The target is an oxo-4-hydroxy-4-carboxy-5-ureidoimidazoline decarboxylase domain-containing protein from a Chloroflexota bacterium.

Target sequence: MSDDLRSVFERSPTLLERLIPRLTADDSPEDVVEKTRVIIEELPETDQIAILEAHPRIGAPVSTLSEPSRREQGAEAEASVLRELMTLQAQYERAFGFRFVVFVAGRSKEQLLPVLRERLTRSRHAELRAGIDAFLAISLDRLRKARAEAR

Starting nanobody, numbered sequentially along the chain: QVQLVESGGGSVQPGESLRLSCQASGRDSRLFSAAWYRQAPGKQRELVARIHGSIEPTYGDSAWGRFTISRDNTRNTVYLQMTSLNVEDTAVYYCNGLSYSRSNLREKYNYWGRGTQVTVSS

In silico complex, binder last:
Amino acid sequence: MSDDLRSVFERSPTLLERLIPRLTADDSPEDVVEKTRVIIEELPETDQIAILEAHPRIGAPVSTLSEPSRREQGAEAEASVLRELMTLQAQYERAFGFRFVVFVAGRSKEQLLPVLRERLTRSRHAELRAGIDAFLAISLDRLRKARAEAR
Amino acid sequence: QVQLVESGGGSVQPGESLRLSCQASGRDSRLFSAAWYRQAPGKQRELVARIHGSIEPTYGDSAWGRFTISRDNTRNTVYLQMTSLNVEDTAVYYCNGLSYSRSNLREKYNYWGRGTQVTVSS
């Protein structure tokens, strides 16, 4: 559990310091994430933003893709898609003051373009909440996978 | 300490819709997560849907594409919108709620309602 938590939350030491004393051996990944939500809701906005800023921007190196054939099919469109994603993410950060975070859930980068465009139309408060929700969804997915691999 | 009361069950024909409600009441009745389970005659109780704070809901195989779980935290109410019902959906539907002690989040409280009957027959 402790190593899984450090892997999932490695860039959020303040969050871990608050979370670990509240965990029990019987906590499921869902329990951990719901406890994390309660803790985040008690944090000042600046600490919530720091949680979002710890996540990398979308546009990770192509070497992180698992399927070479998908890479070849989207080589040129993927480059233009990546450029647009970087432009929109910069716009998002200028508009709201924090990083765009989304739980990708198996979607392609092309499929994320309309998501990012729509989220740019929302209020700052709605987007801070959406970012935290995405962080929690990512954390849940990572915890579930770590639990399954340890079995 | 928390009471869960289901409502909205009843008899319908195949293809019709029902909306189940689960009202949570009592001291510290705000739920960390809530779920709908069901138990058909001769079957084990199975998860239908679970909802947390703002994490995407989880659905059991039996609910795929037809049911939607939602919650209203202001009213401490959880809903299950069921559409395209068929005979195999006939069951007692149970509300389940999970909460934790506010002070340290280490004491887990797991609550069950008494159930509401859903019957689908022509």
């Amino acid at each position: 559990m402790s190593d899984d938590l450090r892997s999932v939350f490695e860039r959020s030491p303040t969050l871990l310091e608050r979370l670990i004393p509240r965990l029990t051996a019987d906590d499921s990944p869902e329990d951990v994430v719901e406890k994390t939500r309660v803790i985040i809701e008690e944090l000042p906005e600046t600490d919530q933003i720091a949680i979002l800023e710890a996540h990398p921007r979308i546009g990770a190196p192509v070497s992180t893709l698992s399927e070479p054939s998908r890479r070849e099919q989207g080589a040129e469109a993927e480059a233009s898609v990546l450029r647009e994603l970087m432009t929109l993410q910069a716009q998002y950060e200028r508009a709201f003051g924090f990083r765009f975070v989304v739980f990708v859930a198996g979607r392609s980068k092309e499929q994320l373009l309309p998501v990012l465009r729509e989220r740019l139309t929302r209020s700052r408060h709605a987007e801070l909440r959406a970012g935290i929700d995405a962080f929690l969804a990512i954390s849940l997915d990572r915890l579930r996978k770590a639990r399954a691999e340890a079995r | 300490q928390v009471q869960l009361v289901e409502s909205g069950g009843g008899s319908v024909q195949p293809g019709e819709s029902l909306r189940l409600s689960c009202q949570a009441s009592g001291r510290d009745s705000r739920l960390f997560s809530a779920a709908w389970y069901r138990q058909a005659p001769g079957k084990q109780r199975e998860l239908v849907a679970r909802i947390h704070g703002s994490i995407e809901p989880t659905y059991g195989d039996s609910a795929w594409g037809r049911f939607t779980i939602s919650r209203d935290n202001t009213r401490n109410t959880v809903y299950l919108q069921m559409t395209s019902l068929n005979v195999e959906d006939t069951a007692v539907y149970y509300c389940n709620g999970l909460s934790y002690s506010r002070s340290n989040l280490r004491e887990k409280y797991n609550y069950w309602g008494r159930g509401t009957q859903v019957t689908v027959s022509s």

Every structure and effect here comes from computer prediction, with nothing measured in a lab.

## Mutant 1: H52F + P57A

In the binder's CDR2, His52 rests against target Glu30 and Glu34, while Pro57 makes no lasting contact. What happens with phenylalanine and alanine in their places?

Result: The pair is predicted to be strongly advantageous and becomes the running best. Phe52 meets target Glu30, Val33 and Leu140, and binder Glu56 gains a salt bridge to target Arg144. The nonpolar ring plausibly suits this hydrophobic patch, though neither change is tested alone.

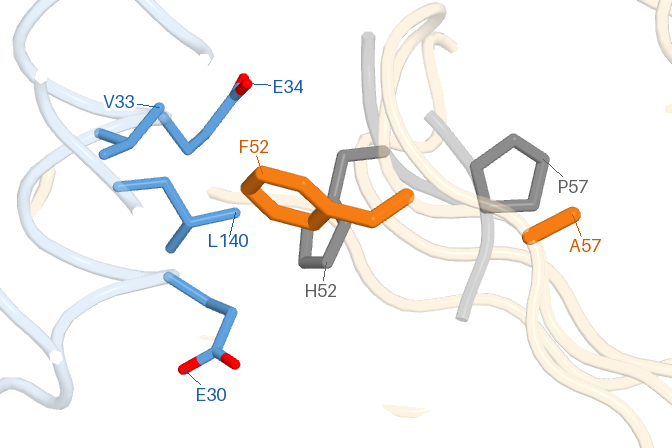
H52F + P57A, with old side chains gray, new ones orange, and target Glu30, Val33, Glu34 and Leu140 blue. In every panel, a dashed line is a polar contact in that particular model; the text goes by what most predictions agree on, which may be fewer bonds.

## Mutant 2: R102L

Arg102, in CDR3, has no stable partner on the target. How does leucine fare there?

Result: The predicted effect is strongly negative. The mutant cannot be placed reliably on the target, and the contacts do not explain why.

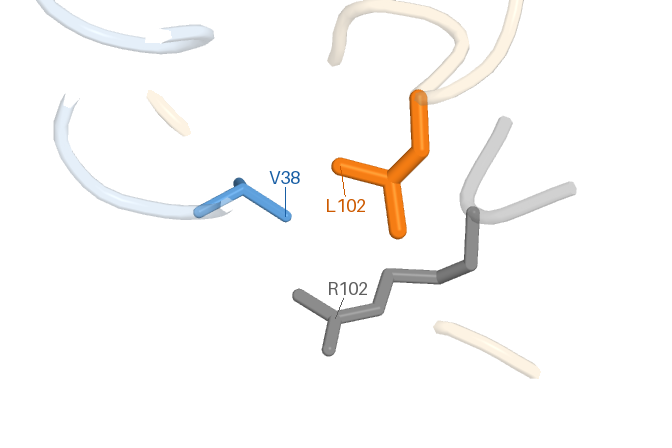
R102L overlaid on the earlier pose, near target Val38.

## Mutant 3: N104Y

Binder Asn104 also lacks a lasting contact. What does a larger, aromatic side chain do?

Result: The calculation disfavors it. Tyr104 only grazes target Arg22, apparently adding bulk with little packing in return.

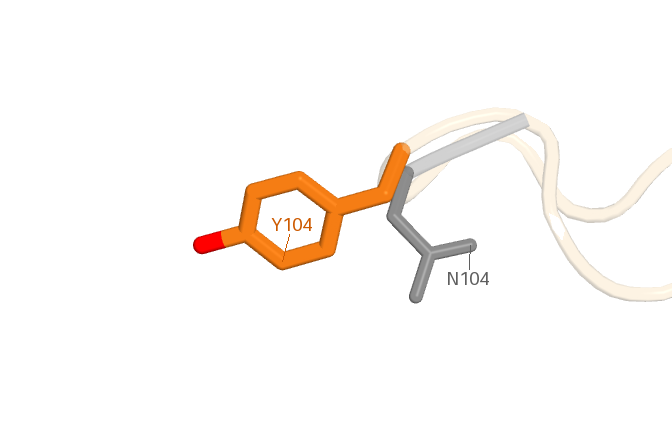
N104Y, with no target residue near enough to draw.

## Mutant 4: R30Y

Arg30, in CDR1, forms a salt bridge with target Glu41 but lies against target Arg37, another positive charge. What follows from an uncharged ring here?

Result: The predicted effect is positive, and R30Y joins the running best. Tyr30 still leans on Arg37, presumably without the repulsion. Binder Arg102 now pairs with Glu41 and touches target Val38.

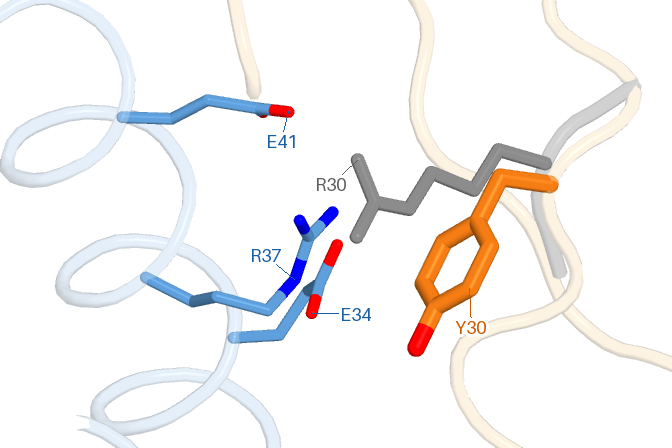
R30Y beside target Glu34, Arg37 and Glu41.

## Mutant 5: Y30W + E56I

Binder Tyr30 contacts target Arg37, and binder Glu56 pairs with target Arg144. What if the ring grows and the acid turns nonpolar?

Result: This is predicted to be highly damaging. The binder shifts, with Trp30 against target Glu41, Arg129, Ile132 and Asp133, and Ile56 against target Phe103 and Ala137. Either the added bulk or the lost salt bridge could be responsible.

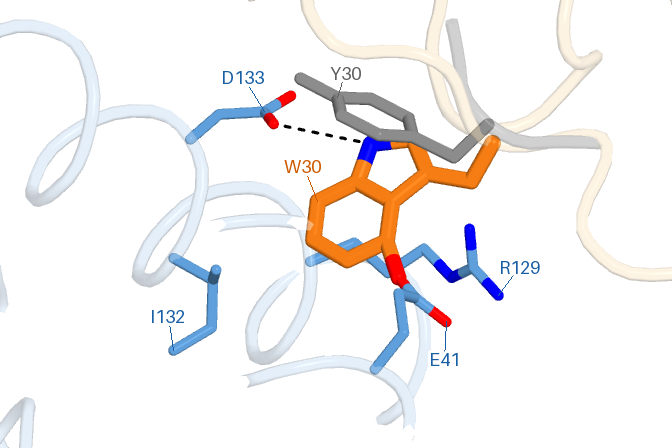
Y30W with target Glu41, Arg129, Ile132 and Asp133, the old binder overlaid on the mutant's pose.

## Mutant 6: I55T + R102N

Binder Ile55 sits against target Asp133, Leu136 and Ala137, while binder Arg102 reaches target Val38 and Glu41. How do two smaller, neutral polar residues compare?

Result: They are strongly disfavored by the calculation, which finds no dependable binding arrangement. Reduced hydrophobic packing and a missing charge pair may both contribute.

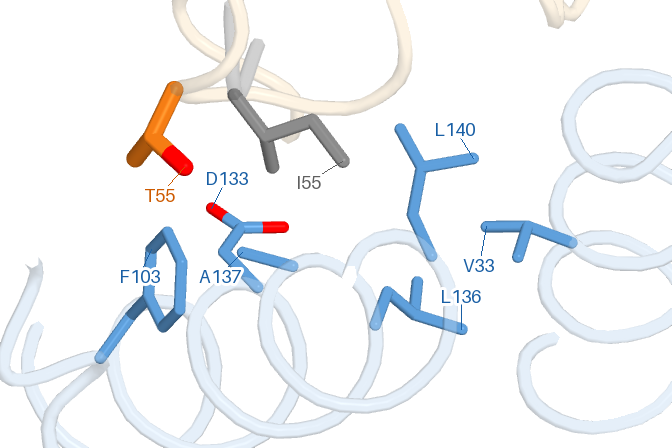
I55T among target Val33, Phe103, Asp133, Leu136, Ala137 and Leu140.

## Mutant 7: F52R + R102Y

Binder Phe52 covers target Glu30, Val33 and Leu140, and binder Arg102 bridges to target Glu41. What if the first gains a charge and the second loses one?

Result: The predicted effect is sharply negative. The binder's placement becomes uncertain, perhaps because a charge suits the hydrophobic patch poorly, or because tyrosine cannot supply the salt bridge.

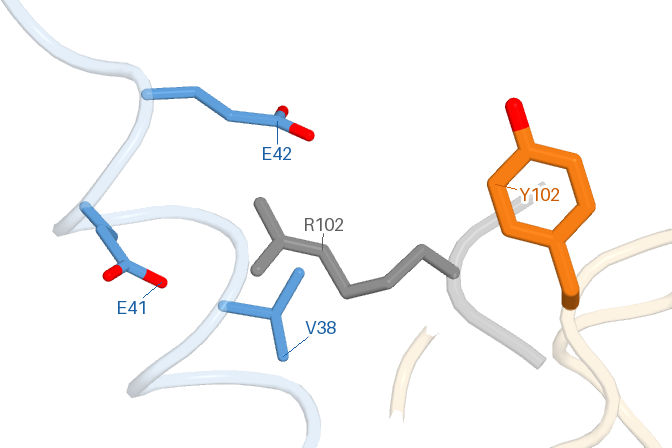
R102Y overlaid on the earlier pose, with target Val38, Glu41 and Glu42.

## Mutant 8: F52T + S54F

Binder Phe52 occupies that same patch, while binder Ser54 just brushes target Asp133. What comes of moving the ring two positions along?

Result: The move is predicted to be very damaging. Phe54 takes over the patch and Thr52 has no lasting contact. The binder shifts, and its Ile55 leaves target Asp133, Leu136 and Ala137, suggesting that it matters which position supplies the ring.

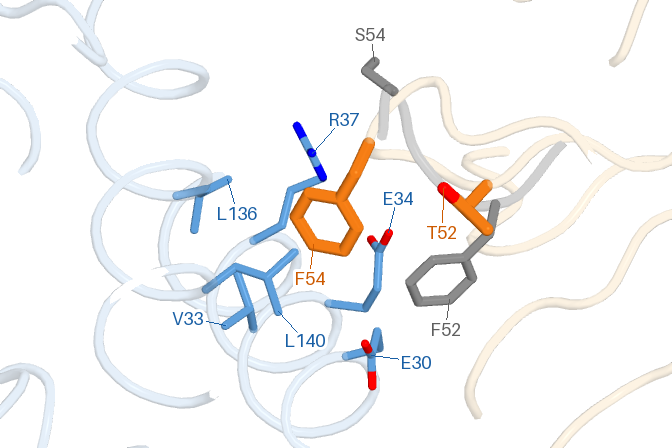
F52T + S54F near target Glu30, Val33, Glu34 and Leu140, the old binder overlaid on the mutant's pose.

## Mutant 9: F32K + S54N

Binder Phe32 lies on target Glu34, and binder Ser54 skims target Asp133. How do lysine and asparagine fare beside these acids?

Result: The calculation strongly disfavors them. Lys32 forms a salt bridge with target Asp31, Asn54 makes only glancing contacts, and binder Arg102 loses target Val38. The new charge pair may not repay the loss of the aromatic ring.

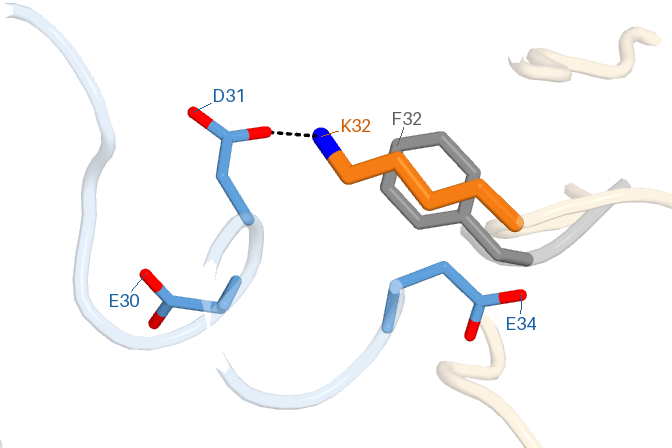
F32K with target Glu30, Asp31 and Glu34.

## Mutant 10: K108M

Lys108, in CDR3, forms a salt bridge with target Asp31. What happens with methionine, similar in shape but neutral?

Result: The predicted effect is large and negative, and no reliable complex emerges. Since this change comes alone, it points to the charge pair as an anchor.

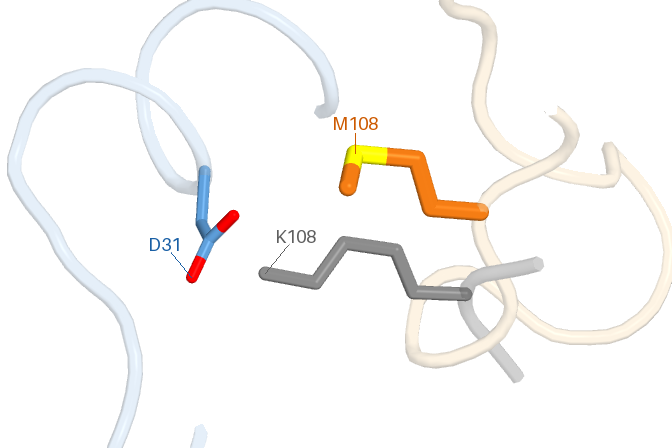
K108M beside target Asp31.

## Mutant 11: Y30R + S54Y

Binder Tyr30 rests on target Arg37, and binder Ser54 hardly reaches target Asp133. What if arginine returns and tyrosine appears at 54?

Result: The combination is heavily disfavored by the calculation. Arg30 regains target Glu41 and Tyr54 meets Arg37, but the binder moves and its Phe52 loses target Val33 and Leu140. That lost packing probably outweighs the gains.

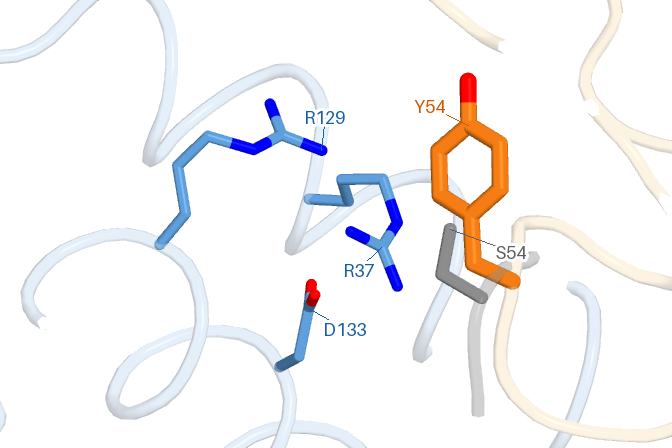
S54Y with target Arg37, Arg129 and Asp133.

## Mutant 12: G53L + S54D

Binder Gly53 has no persistent contact in the running best, and neighboring Ser54 grazes target Asp133. What do leucine and aspartate bring?

Result: They are predicted to be advantageous, and both enter the running best. Leu53 settles against target Arg37, while Asp54 sits near the like-charged Asp133. The added packing may outweigh that repulsion, but the two contributions cannot be separated.

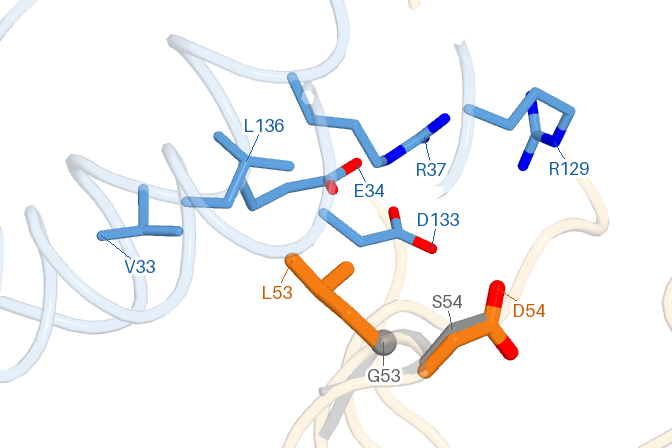
G53L + S54D near target Val33, Glu34, Arg37, Arg129, Asp133 and Leu136.

## Mutant 13: F32Y + F52Q

Binder Phe32 touches target Glu34, and binder Phe52 touches target Glu30, Val33 and Leu140. What if both become more polar?

Result: The mutant is predicted to be severely damaging. Tyr32 hydrogen-bonds to target Asp31, but Gln52 only skims target Glu30 and Arg144, and binder Leu53 leaves target Arg37. Losing the ring at 52 is a likely cause.

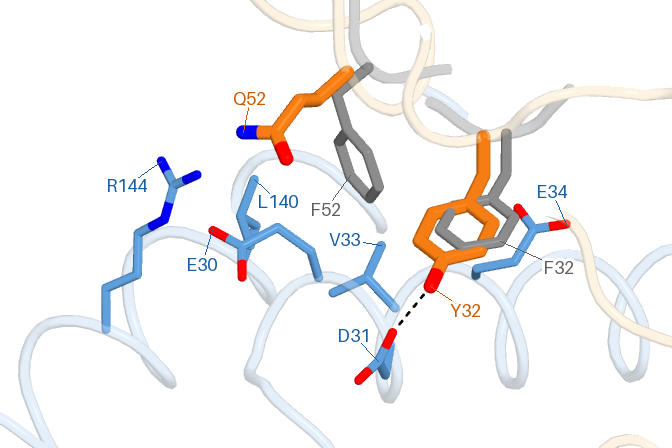
F32Y + F52Q with target Glu30, Asp31, Val33, Glu34, Leu140 and Arg144.

## Mutant 14: F52Y + R106N

Binder Phe52 holds its hydrophobic patch, while binder Arg106 touches target Thr24 and hydrogen-bonds to the backbone of target Pro21. How do an added hydroxyl and a shorter side chain fare?

Result: The calculation disfavors them by a wide margin. Tyr52 keeps the packing and adds hydrogen bonds, while Asn106 bonds to target Lys35 instead of Pro21. The cost might lie in burying the hydroxyl or in losing arginine's reach.

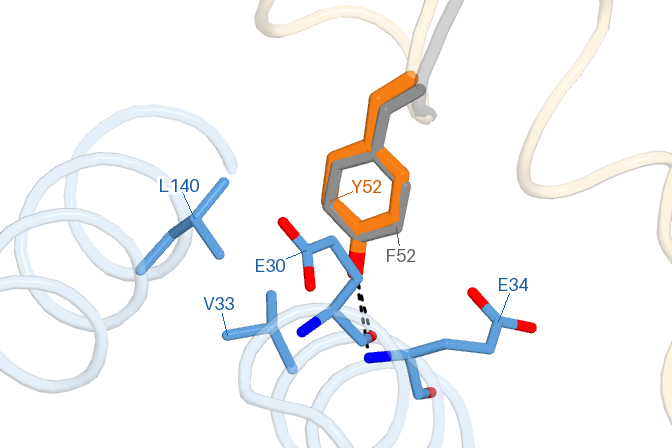
F52Y with target Glu30, Val33, Glu34 and Leu140.

## Mutant 15: Y100W

Binder Tyr100 lies across target Asp31, Glu34 and Lys35 and hydrogen-bonds to Asp31. What does tryptophan do here?

Result: Its predicted effect is strongly negative. Trp100 touches the same residues but lacks the hydrogen bond, and binder Leu105 loses target Arg22. Tyrosine's hydroxyl and size both appear to suit this site.

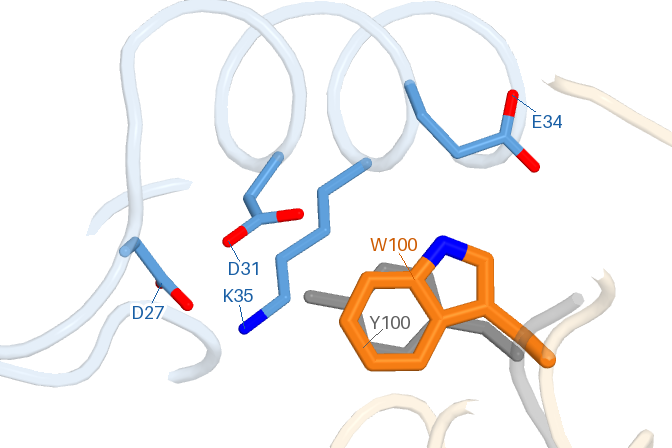
Y100W with target Asp27, Asp31, Glu34 and Lys35.

## The overall best

Mutant 12, carrying R30Y + H52F + G53L + S54D + P57A, is the overall best. The calculation strongly favors it over the starting nanobody and models its interface with confidence.

Final sequence: QVQLVESGGGSVQPGESLRLSCQASGRDSYLFSAAWYRQAPGKQRELVARIFLDIEATYGDSAWGRFTISRDNTRNTVYLQMTSLNVEDTAVYYCNGLSYSRSNLREKYNYWGRGTQVTVSS

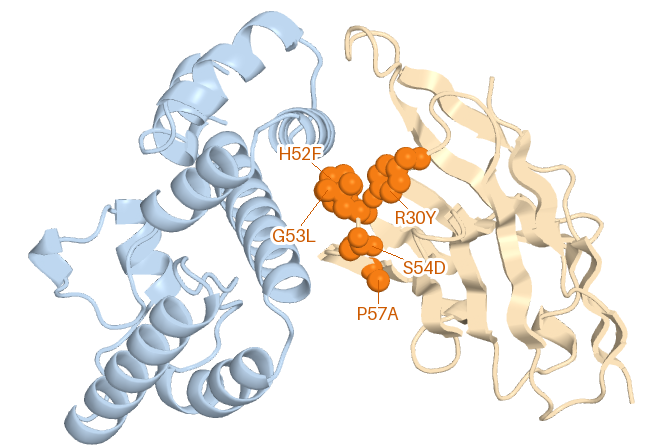
The final complex, with the target pale blue, the binder pale orange and the changed side chains as orange spheres.

## What this target wants

The predictions favor nonpolar packing from CDR2: Phe52 on target Val33 and Leu140, and Ile55 on target Leu136 and Ala137. They also favor uncharged side chains against target Arg37, here binder Tyr30 and Leu53. The best design keeps its Phe32 on target Glu34, its Leu105 on target Arg22, Lys35 and Val38, and its Arg106 bonded to the backbone of target Pro21.

Around this packing, the predictions favor complementary polar partners: binder Lys108 and Tyr100 for target Asp31, binder Arg102 for target Glu41, and binder Glu56 for target Arg144. Single changes support the choices at binder positions 30, 100, 102 and 108, while the others rest on paired changes or on contacts alone.

The calculation disfavors mutants that remove those polar partners, make binder position 52 more polar, or place an aromatic ring at 54 or 104. A new hydrogen bond or salt bridge is no guarantee of better predicted binding when established contacts are lost along the way.